# Side-chain swaps in a minibinder against a Clostridium HNH protein

The starting design was a helical minibinder of 78 residues that sat with its third and fourth helices against an HNH endonuclease signature motif containing protein from Clostridium. No binding was measured, and every structure and outcome described here came from computational prediction.

Target sequence (possibly one domain of the protein): MIYRKCSWHGCTKIINETEVYCKYHIEKADAENKKRYREYDNRRRRDEEQKKYHTFYVSKEWINLSEVIKKHFFGMCIVCWLRGYEDIECTTTHHIEELRKRFDLRLDEDNLAPLCSSCHQKVHKEYNLGHKEELNMKKILYEAINKFNKEYYS

Starting binder: DPRARREVERLFEELEELLDDPDLREVFPAENRHVADLVARLRSSESYSLEKLIRKLRRIIRYVRRLLRRYRRRRRRR

Backbone model:
Amino acid sequence: MIYRKCSWHGCTKIINETEVYCKYHIEKADAENKKRYREYDNRRRRDEEQKKYHTFYVSKEWINLSEVIKKHFFGMCIVCWLRGYEDIECTTTHHIEELRKRFDLRLDEDNLAPLCSSCHQKVHKEYNLGHKEELNMKKILYEAINKFNKEYYS
Amino acid sequence: DPRARREVERLFEELEELLDDPDLREVFPAENRHVADLVARLRSSESYSLEKLIRKLRRIIRYVRRLLRRYRRRRRRR
């Protein structure tokens, strides 16, 4: 009859050579294995989501639409314009409803606002503060777009 | 006010000259067309206050001049 030590780190239990873990560590090994599969699956899903967003941001459809939006607003940051600041250049076309929450709106022109770097950072800060602050910031962005369109295009 | 009217005429002329700029026409054809359409709408509208129209025209001119300056700066660096 040949015996071996339980393979769990720090365990001294002597078991039959045909086993890997003692009775107590079999349950723990199963739980750890389930945790590993869960972690692998979560990482795979996150990687797939990131690939989806990257693929969108480099797509011709997005690049063309982003340029159309910037042209429509004369290359200006819409928040700076709403505040009365002169011709502050945008650097980003922002999704008011973010891709993570509303991927179906990714190419919706009404969901897009041109922002400078500073205003883009401020918008993200407001989105992160809470639901009330996020709603208020979205309202401001939609108001800016509507006011600009009324002034220049109606 | 005849002074405001002369300024509007001057701004339209400046903008129309910018729209004829070869760099704008060849490098920025979509922007050229977009601005040309907007200029035509502004010329045909007679209900704007002259002060509002002056402000609008000046902002559009600054946009077009910014496009040209950026392109010409990049070209010189080469």

On binder helix 3, Glu31 and His34 rested against the target's Lys71, and His34 also hydrogen-bonded to target Tyr153. Binder Leu38, Ile60 and Tyr63 gathered around Phe74, an aromatic residue in a target loop. Helix 4 supplied a row of positive charges: Arg55, Arg62 and Arg70 formed salt bridges with the target's Glu151, Asp87 and Glu89, respectively. Between them, binder Lys56 lay along target Glu151 and Tyr152, Arg59 leaned on target Met76, and Arg66 hydrogen-bonded to the backbone of Phe74.

Each design was made from the best one up to that point, called the parent sequence. All swaps were in the binder.

## Around the target's Phe74, Glu151 and Lys71

The first design paired R41K on helix 3 with Y63F on helix 4, and predicted binding was weaker. Binder Arg41 had only grazed target Tyr153, while Tyr63 had packed against Phe74. Lysine kept the charge and phenylalanine kept the ring, but the variant could not be placed on the target with confidence, so its contacts offered no explanation. Both swaps were dropped.

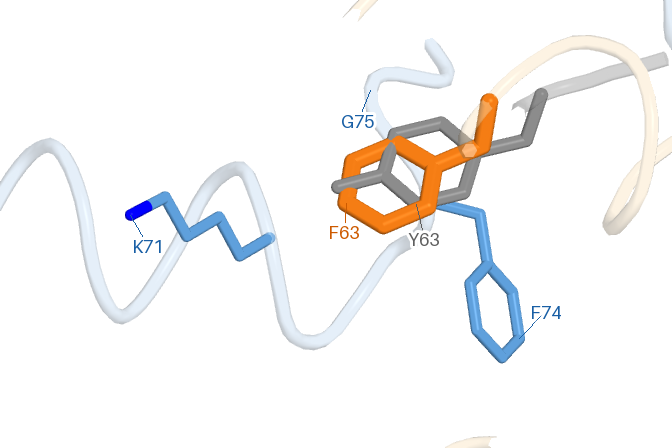
Y63F beside target Lys71, Phe74 and Gly75, with the old side chain in gray, the new one in orange and target residues in blue. Here and below, any dashes link polar atoms that lie close in one sampled model; the text follows the consensus of the predictions, so the two can differ.

R55P, alone on helix 4, gave stronger predicted binding. The salt bridge from binder Arg55 to target Glu151 disappeared, and proline made no lasting contact in its place. Elsewhere, though, binder Arg41 settled against target Tyr153, Arg59 against Phe74 and Arg66 against Glu89. Proline restricts the backbone and often bends a helix, so a small adjustment may have seated these other side chains better. Pro55 entered the parent sequence.

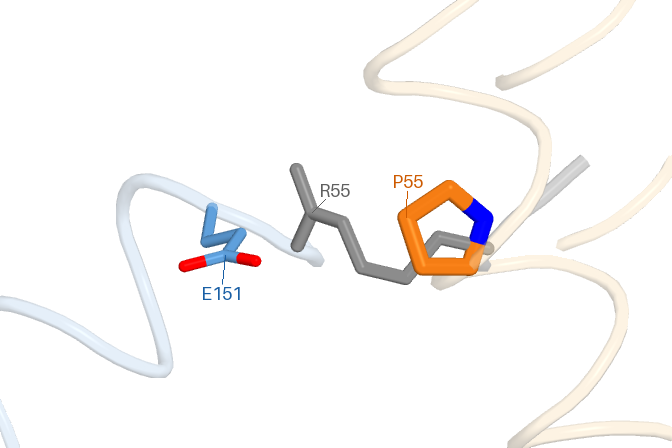
R55P shown with the target's Glu151.

With A30D on helix 3 and K52R on helix 4, binding was again predicted to be stronger. Binder Ala30 had hardly reached target Lys71, whereas aspartate formed a salt bridge with it, and the neighbouring Glu31 gained one too. Position 52 had no stable target contact as either lysine or arginine. Placing negative charge beside Lys71 was the likelier explanation, although the swaps were not tested apart. Both were kept.

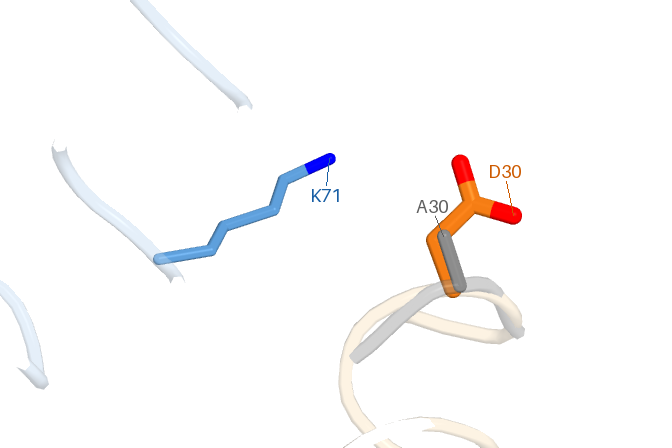
A30D shown with the target's Lys71.

## Helix 4 and the target's acidic residues

Combining K56R with Y63F, both on helix 4, made predicted binding much weaker. Binder Arg56 kept the lysine's hydrogen bond to the Glu151 backbone and its packing on Glu151 and Tyr152, and even added a salt bridge to Glu151. Phe63 still met target Phe74 and also touched Lys71. However, binder Arg59 lost both its packing on Phe74 and the salt bridge it made to Asp87 in the parent sequence. Local gains may have come at the expense of the fit around Arg59, and neither swap was retained.

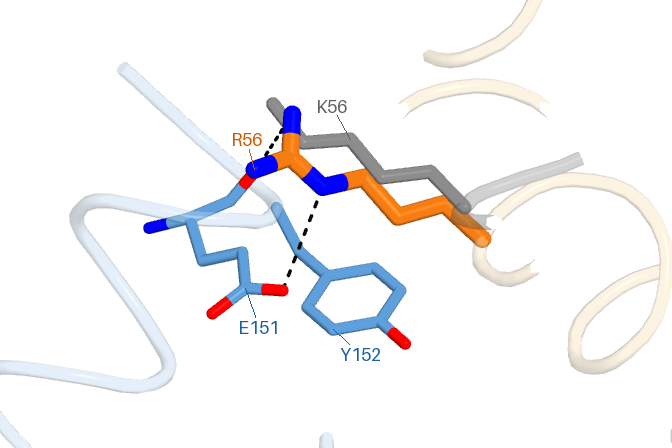
K56R next to target Glu151 and Tyr152.

The single swap R62T also left predicted binding far weaker. On helix 4, binder Arg62 had formed salt bridges with target Glu86 and Asp87, while the short, neutral threonine merely rested against Asp87. Arg59 again lost its hold on Phe74 and Asp87. Because nothing else was changed, this was direct evidence for arginine at 62, probably because these acidic residues suited a long, positive side chain. Arg62 stayed.

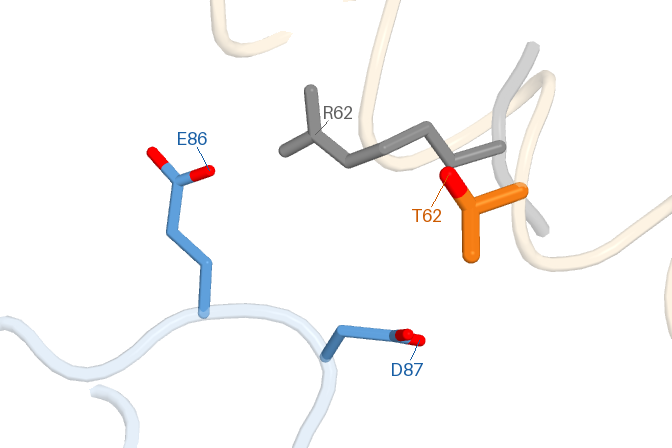
R62T facing target Glu86 and Asp87.

Next came Y48H, in the loop between helices 3 and 4, with R66M on helix 4, and predicted binding weakened sharply. Binder Tyr48 had hydrogen-bonded to the backbone of target Ser154, but histidine held no steady contact. Arg66 had bonded to the Phe74 backbone and both packed and paired with Glu89. Methionine, which has neither a charge nor a side-chain hydrogen-bond donor, only brushed Glu89. A new salt bridge from binder Arg59 to target Glu86 apparently did not compensate, and the pair was discarded.

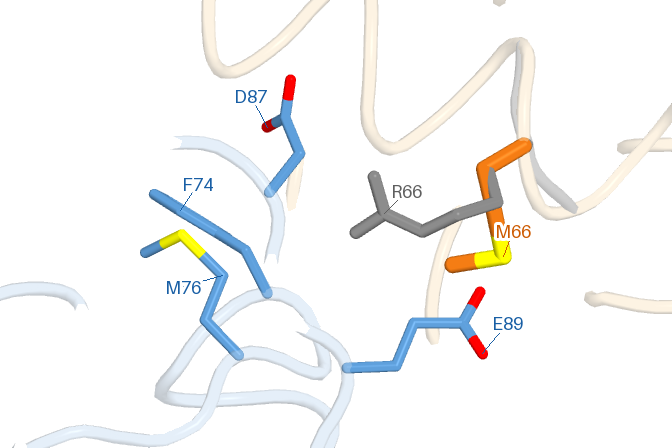
R66M among target Phe74, Met76, Asp87 and Glu89.

A design carrying Y48F and R62Q was likewise predicted to bind much more weakly. Without the tyrosine hydroxyl, binder Phe48 lost the bond to Ser154 and only skimmed that residue and Glu151. Gln62 was polar but uncharged, and made glancing contact with target Glu86 and Asp87 where arginine had formed salt bridges. Binder Arg59 also let go of Asp87. This agreed with the threonine result at 62, though the loop swap may have contributed. The parent sequence was unchanged.

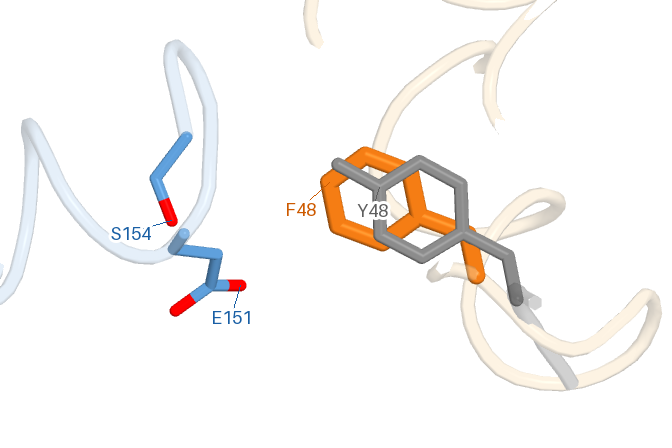
Y48F near target Glu151 and Ser154.

E31D on helix 3 together with R59M on helix 4 produced far weaker predicted binding. The shorter Asp31 still touched target Lys71 but no longer formed a salt bridge, and binder Asp30 lost its bridge as well. Arg59 had packed on target Phe74 and Met76, paired with Asp87 and hydrogen-bonded to Tyr152. Methionine offered only packing, on Met76 and Tyr152. Binder Arg66 also lost its bond to the Phe74 backbone, while Arg62 gained one to the Glu86 backbone and Tyr63 reached Gly75. With charge pairs broken on both helices, neither swap could be singled out, and both were left behind.

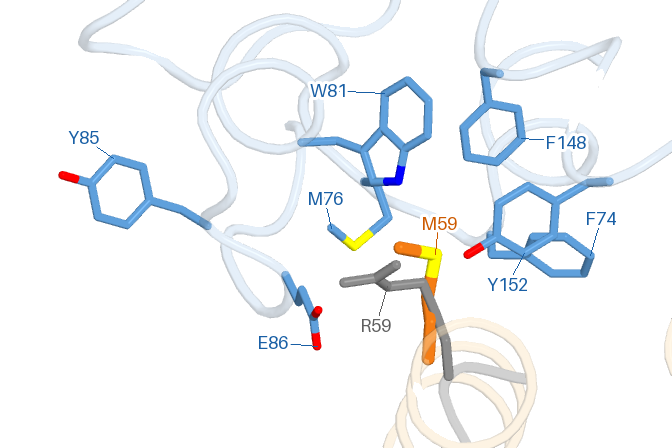
R59M with target Phe74, Met76, Trp81, Tyr85, Glu86, Phe148 and Tyr152.

## The target's last residues and the Phe74 loop

For K56V with Y63I, both on helix 4, the prediction was much weaker binding. Binder Lys56 had bonded to the Glu151 backbone and lain along Glu151 and Tyr152, and Tyr63 had rested on target Phe74. No reliable pose emerged for the variant, so its contacts were unknown. Valine and isoleucine are shorter, branch close to the backbone and cannot hydrogen-bond through their side chains, which may have suited these sites poorly. Neither was carried forward.

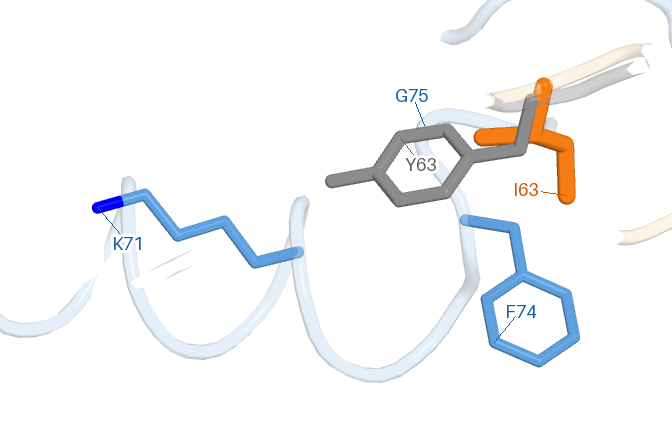
Y63I, with the variant laid onto the earlier design's pose, beside target Lys71, Phe74 and Gly75.

Predicted binding was also far weaker when R41K was joined by K56L. Binder Lys41 gained a hydrogen bond to the backbone of target Tyr153, which arginine had only grazed in this parent sequence. Leu56 preserved the packing on Glu151 and Tyr152 but lost the backbone hydrogen bond, and binder Arg59 gave up Phe74 while coming to rest on Tyr152. That lost bond could not explain every result at 56, since the design with arginine had kept it and still fared badly. Lysine's particular fit may have mattered, though it was never swapped alone. This pair was dropped too.

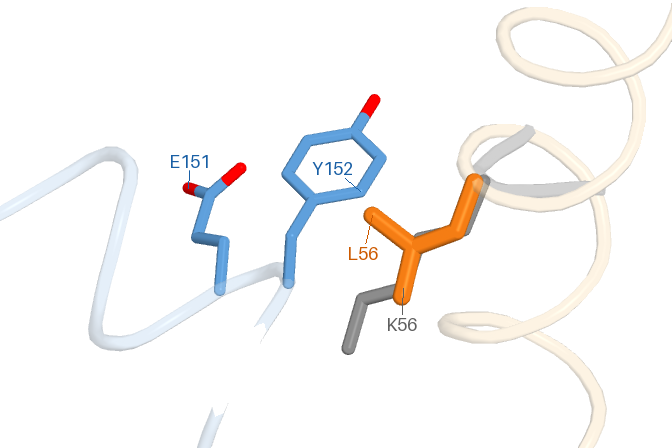
K56L alongside target Glu151 and Tyr152.

Y48R in the loop and R70K on helix 4 strengthened predicted binding. Binder Arg48 made the same kind of hydrogen bond to the Ser154 backbone as tyrosine, something neither histidine nor phenylalanine had managed. Lys70 likewise preserved the salt bridge to target Glu89. A long hydrogen-bond donor seemed to suit position 48, but these unchanged contacts did not explain the gain. Both swaps joined the parent sequence.

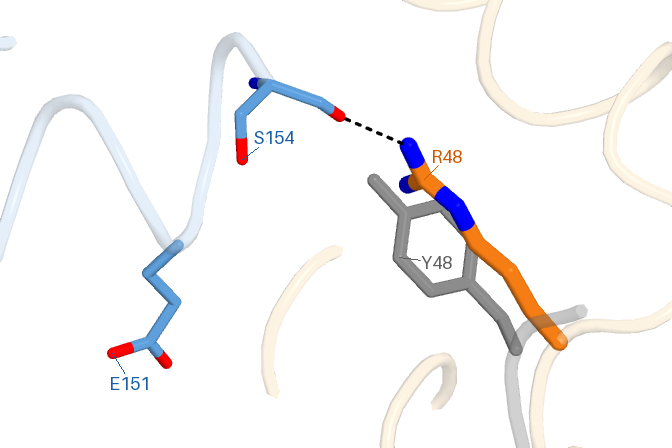
Y48R with target Glu151 and Ser154.

Adding L42F on helix 3 and Y71E on helix 4 led to stronger predicted binding as well. Binder Leu42 had made no steady target contact, and the larger phenylalanine just reached Tyr152. Binder position 71 stayed off the interface before and after, while Arg66 lost its salt bridge to target Glu89. The contacts gave no clear reason for the improvement. Both swaps were carried forward.

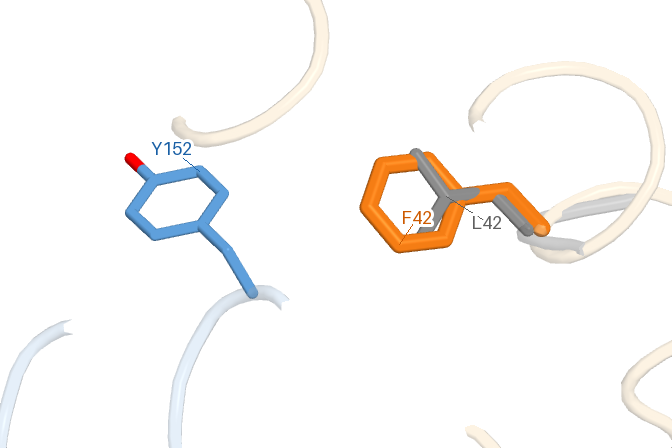
L42F near the target's Tyr152.

R41N combined with R59F weakened predicted binding. By now binder Arg41 was hydrogen-bonded to the backbone of target Tyr153, and the shorter asparagine lost that contact. Phe59 packed broadly against target Phe74, Met76, Trp81, Glu86, Phe148 and Tyr152, but could not reproduce arginine's salt bridge to Asp87 or hydrogen bond to Tyr152. Binder His34 gained contact with Phe74, Arg62 switched from Asp87 to Glu86, and Arg66 lost its backbone bond to Phe74. As with methionine, packing at 59 seemed a poor substitute for polar bonds, although R41N may have shared the cost. Both arginines stayed.

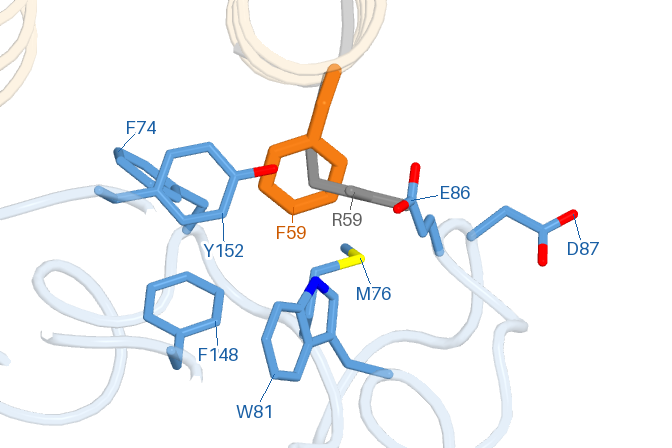
R59F among target Phe74, Met76, Trp81, Glu86, Asp87, Phe148 and Tyr152.

## Helix 3 and the binder's outer positions

L38V on helix 3 with S45A in the following loop left predicted binding about the same. Binder Val38 packed on target Phe74 and Tyr153 as leucine had, and position 45 had no steady target contact in either form. Around them, the binder lost the Asp30 bridge to Lys71, the Arg41 bond to Tyr153 and the Lys56 packing on Glu151. In exchange, His34 touched Lys71, Arg62 paired with Glu86 and Tyr63 met Gly75. These shifts may have roughly cancelled, and the parent sequence was retained.

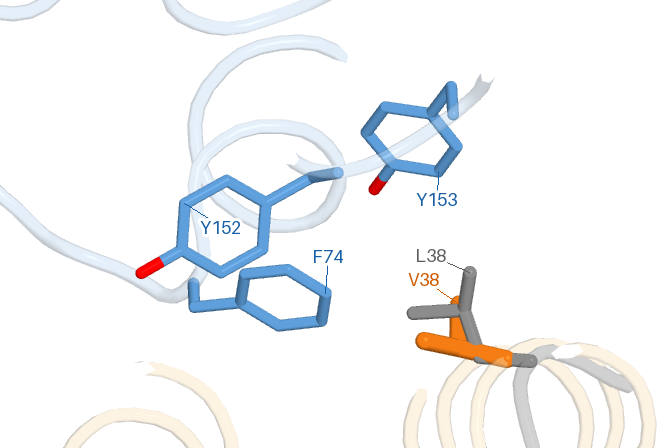
L38V against target Phe74, Tyr152 and Tyr153.

Swapping in R10E on helix 1 and E46G in the loop made no real difference to predicted binding. Neither binder position held a target contact before or after, which probably explained why a charge reversal and the removal of a side chain were tolerated. Neither was adopted.

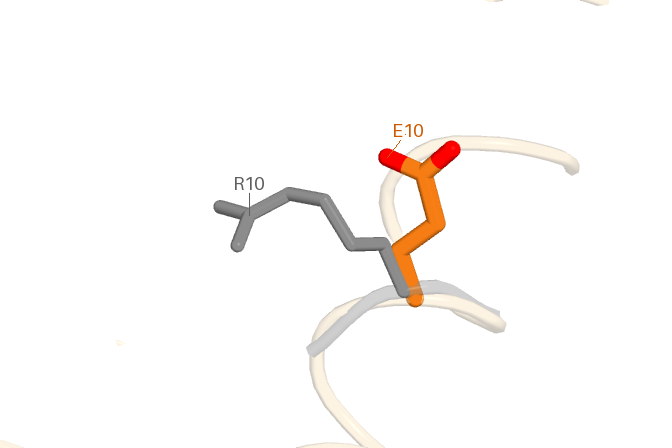
R10E, with no target residue close enough to be drawn.

With N32H and L38V, both on helix 3, predicted binding was essentially unchanged. Binder position 32 made no steady target contact as either residue, and Val38 again met target Phe74 and Tyr153. The same Asp30, Arg41 and Lys56 contacts were lost as in the earlier valine design, while binder His34 gained packing on Lys71 and Phe74, and Arg62 on Asp87. A smaller hydrophobic residue thus appeared acceptable at 38, without an advantage, and the parent sequence stood.

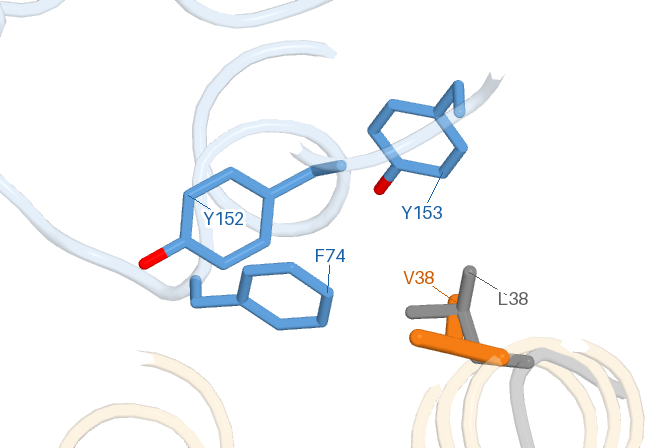
L38V, from the design that also carried N32H, with target Phe74, Tyr152 and Tyr153.

## What this target wants from a binder

The best design overall carried A30D, L42F, Y48R, K52R, R55P, R70K and Y71E. Its predicted binding was much stronger than that of the starting design, and its interface was modelled with confidence.

Final binder: DPRARREVERLFEELEELLDDPDLREVFPDENRHVADLVARFRSSESRSLERLIPKLRRIIRYVRRLLRKERRRRRRR

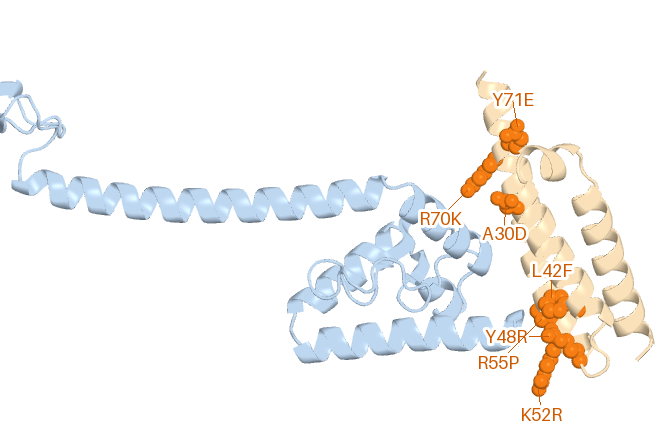
The whole final complex, with the target in pale blue, the binder in pale orange and the side chains that differ from the start as orange spheres.

The predictions favored a hydrophobic centre on target Phe74, made by binder Leu38, Ile60 and Tyr63, with valine tolerated at 38. Along helix 3, they favored acidic residues at 30 and 31 facing target Lys71, and His34 and Arg41 hydrogen-bonding to Tyr153. In the loop, a long donor such as arginine was preferred at 48, although its bond to Ser154 was not among the final design's main contacts.

On helix 4, the predictions favored long, positive side chains: Lys56 at target Glu151 and Tyr152, Arg59 and Arg62 at Asp87, Arg66 at the Phe74 backbone, and Lys70 at Glu89. Arg59 appeared especially useful because it combined polar bonds with packing on Phe74, Met76 and Trp81. Position 55 was the exception, where proline did better than arginine despite giving up a salt bridge.

The clearest thing to avoid was a neutral residue at 62. Designs that replaced Lys56, Arg59, Tyr63, Arg66 or Arg41, or shortened Glu31, were also predicted to bind more weakly, though each of those swaps came with a partner. Even a new salt bridge or broader packing did not ensure stronger predicted binding when neighbouring contacts were lost.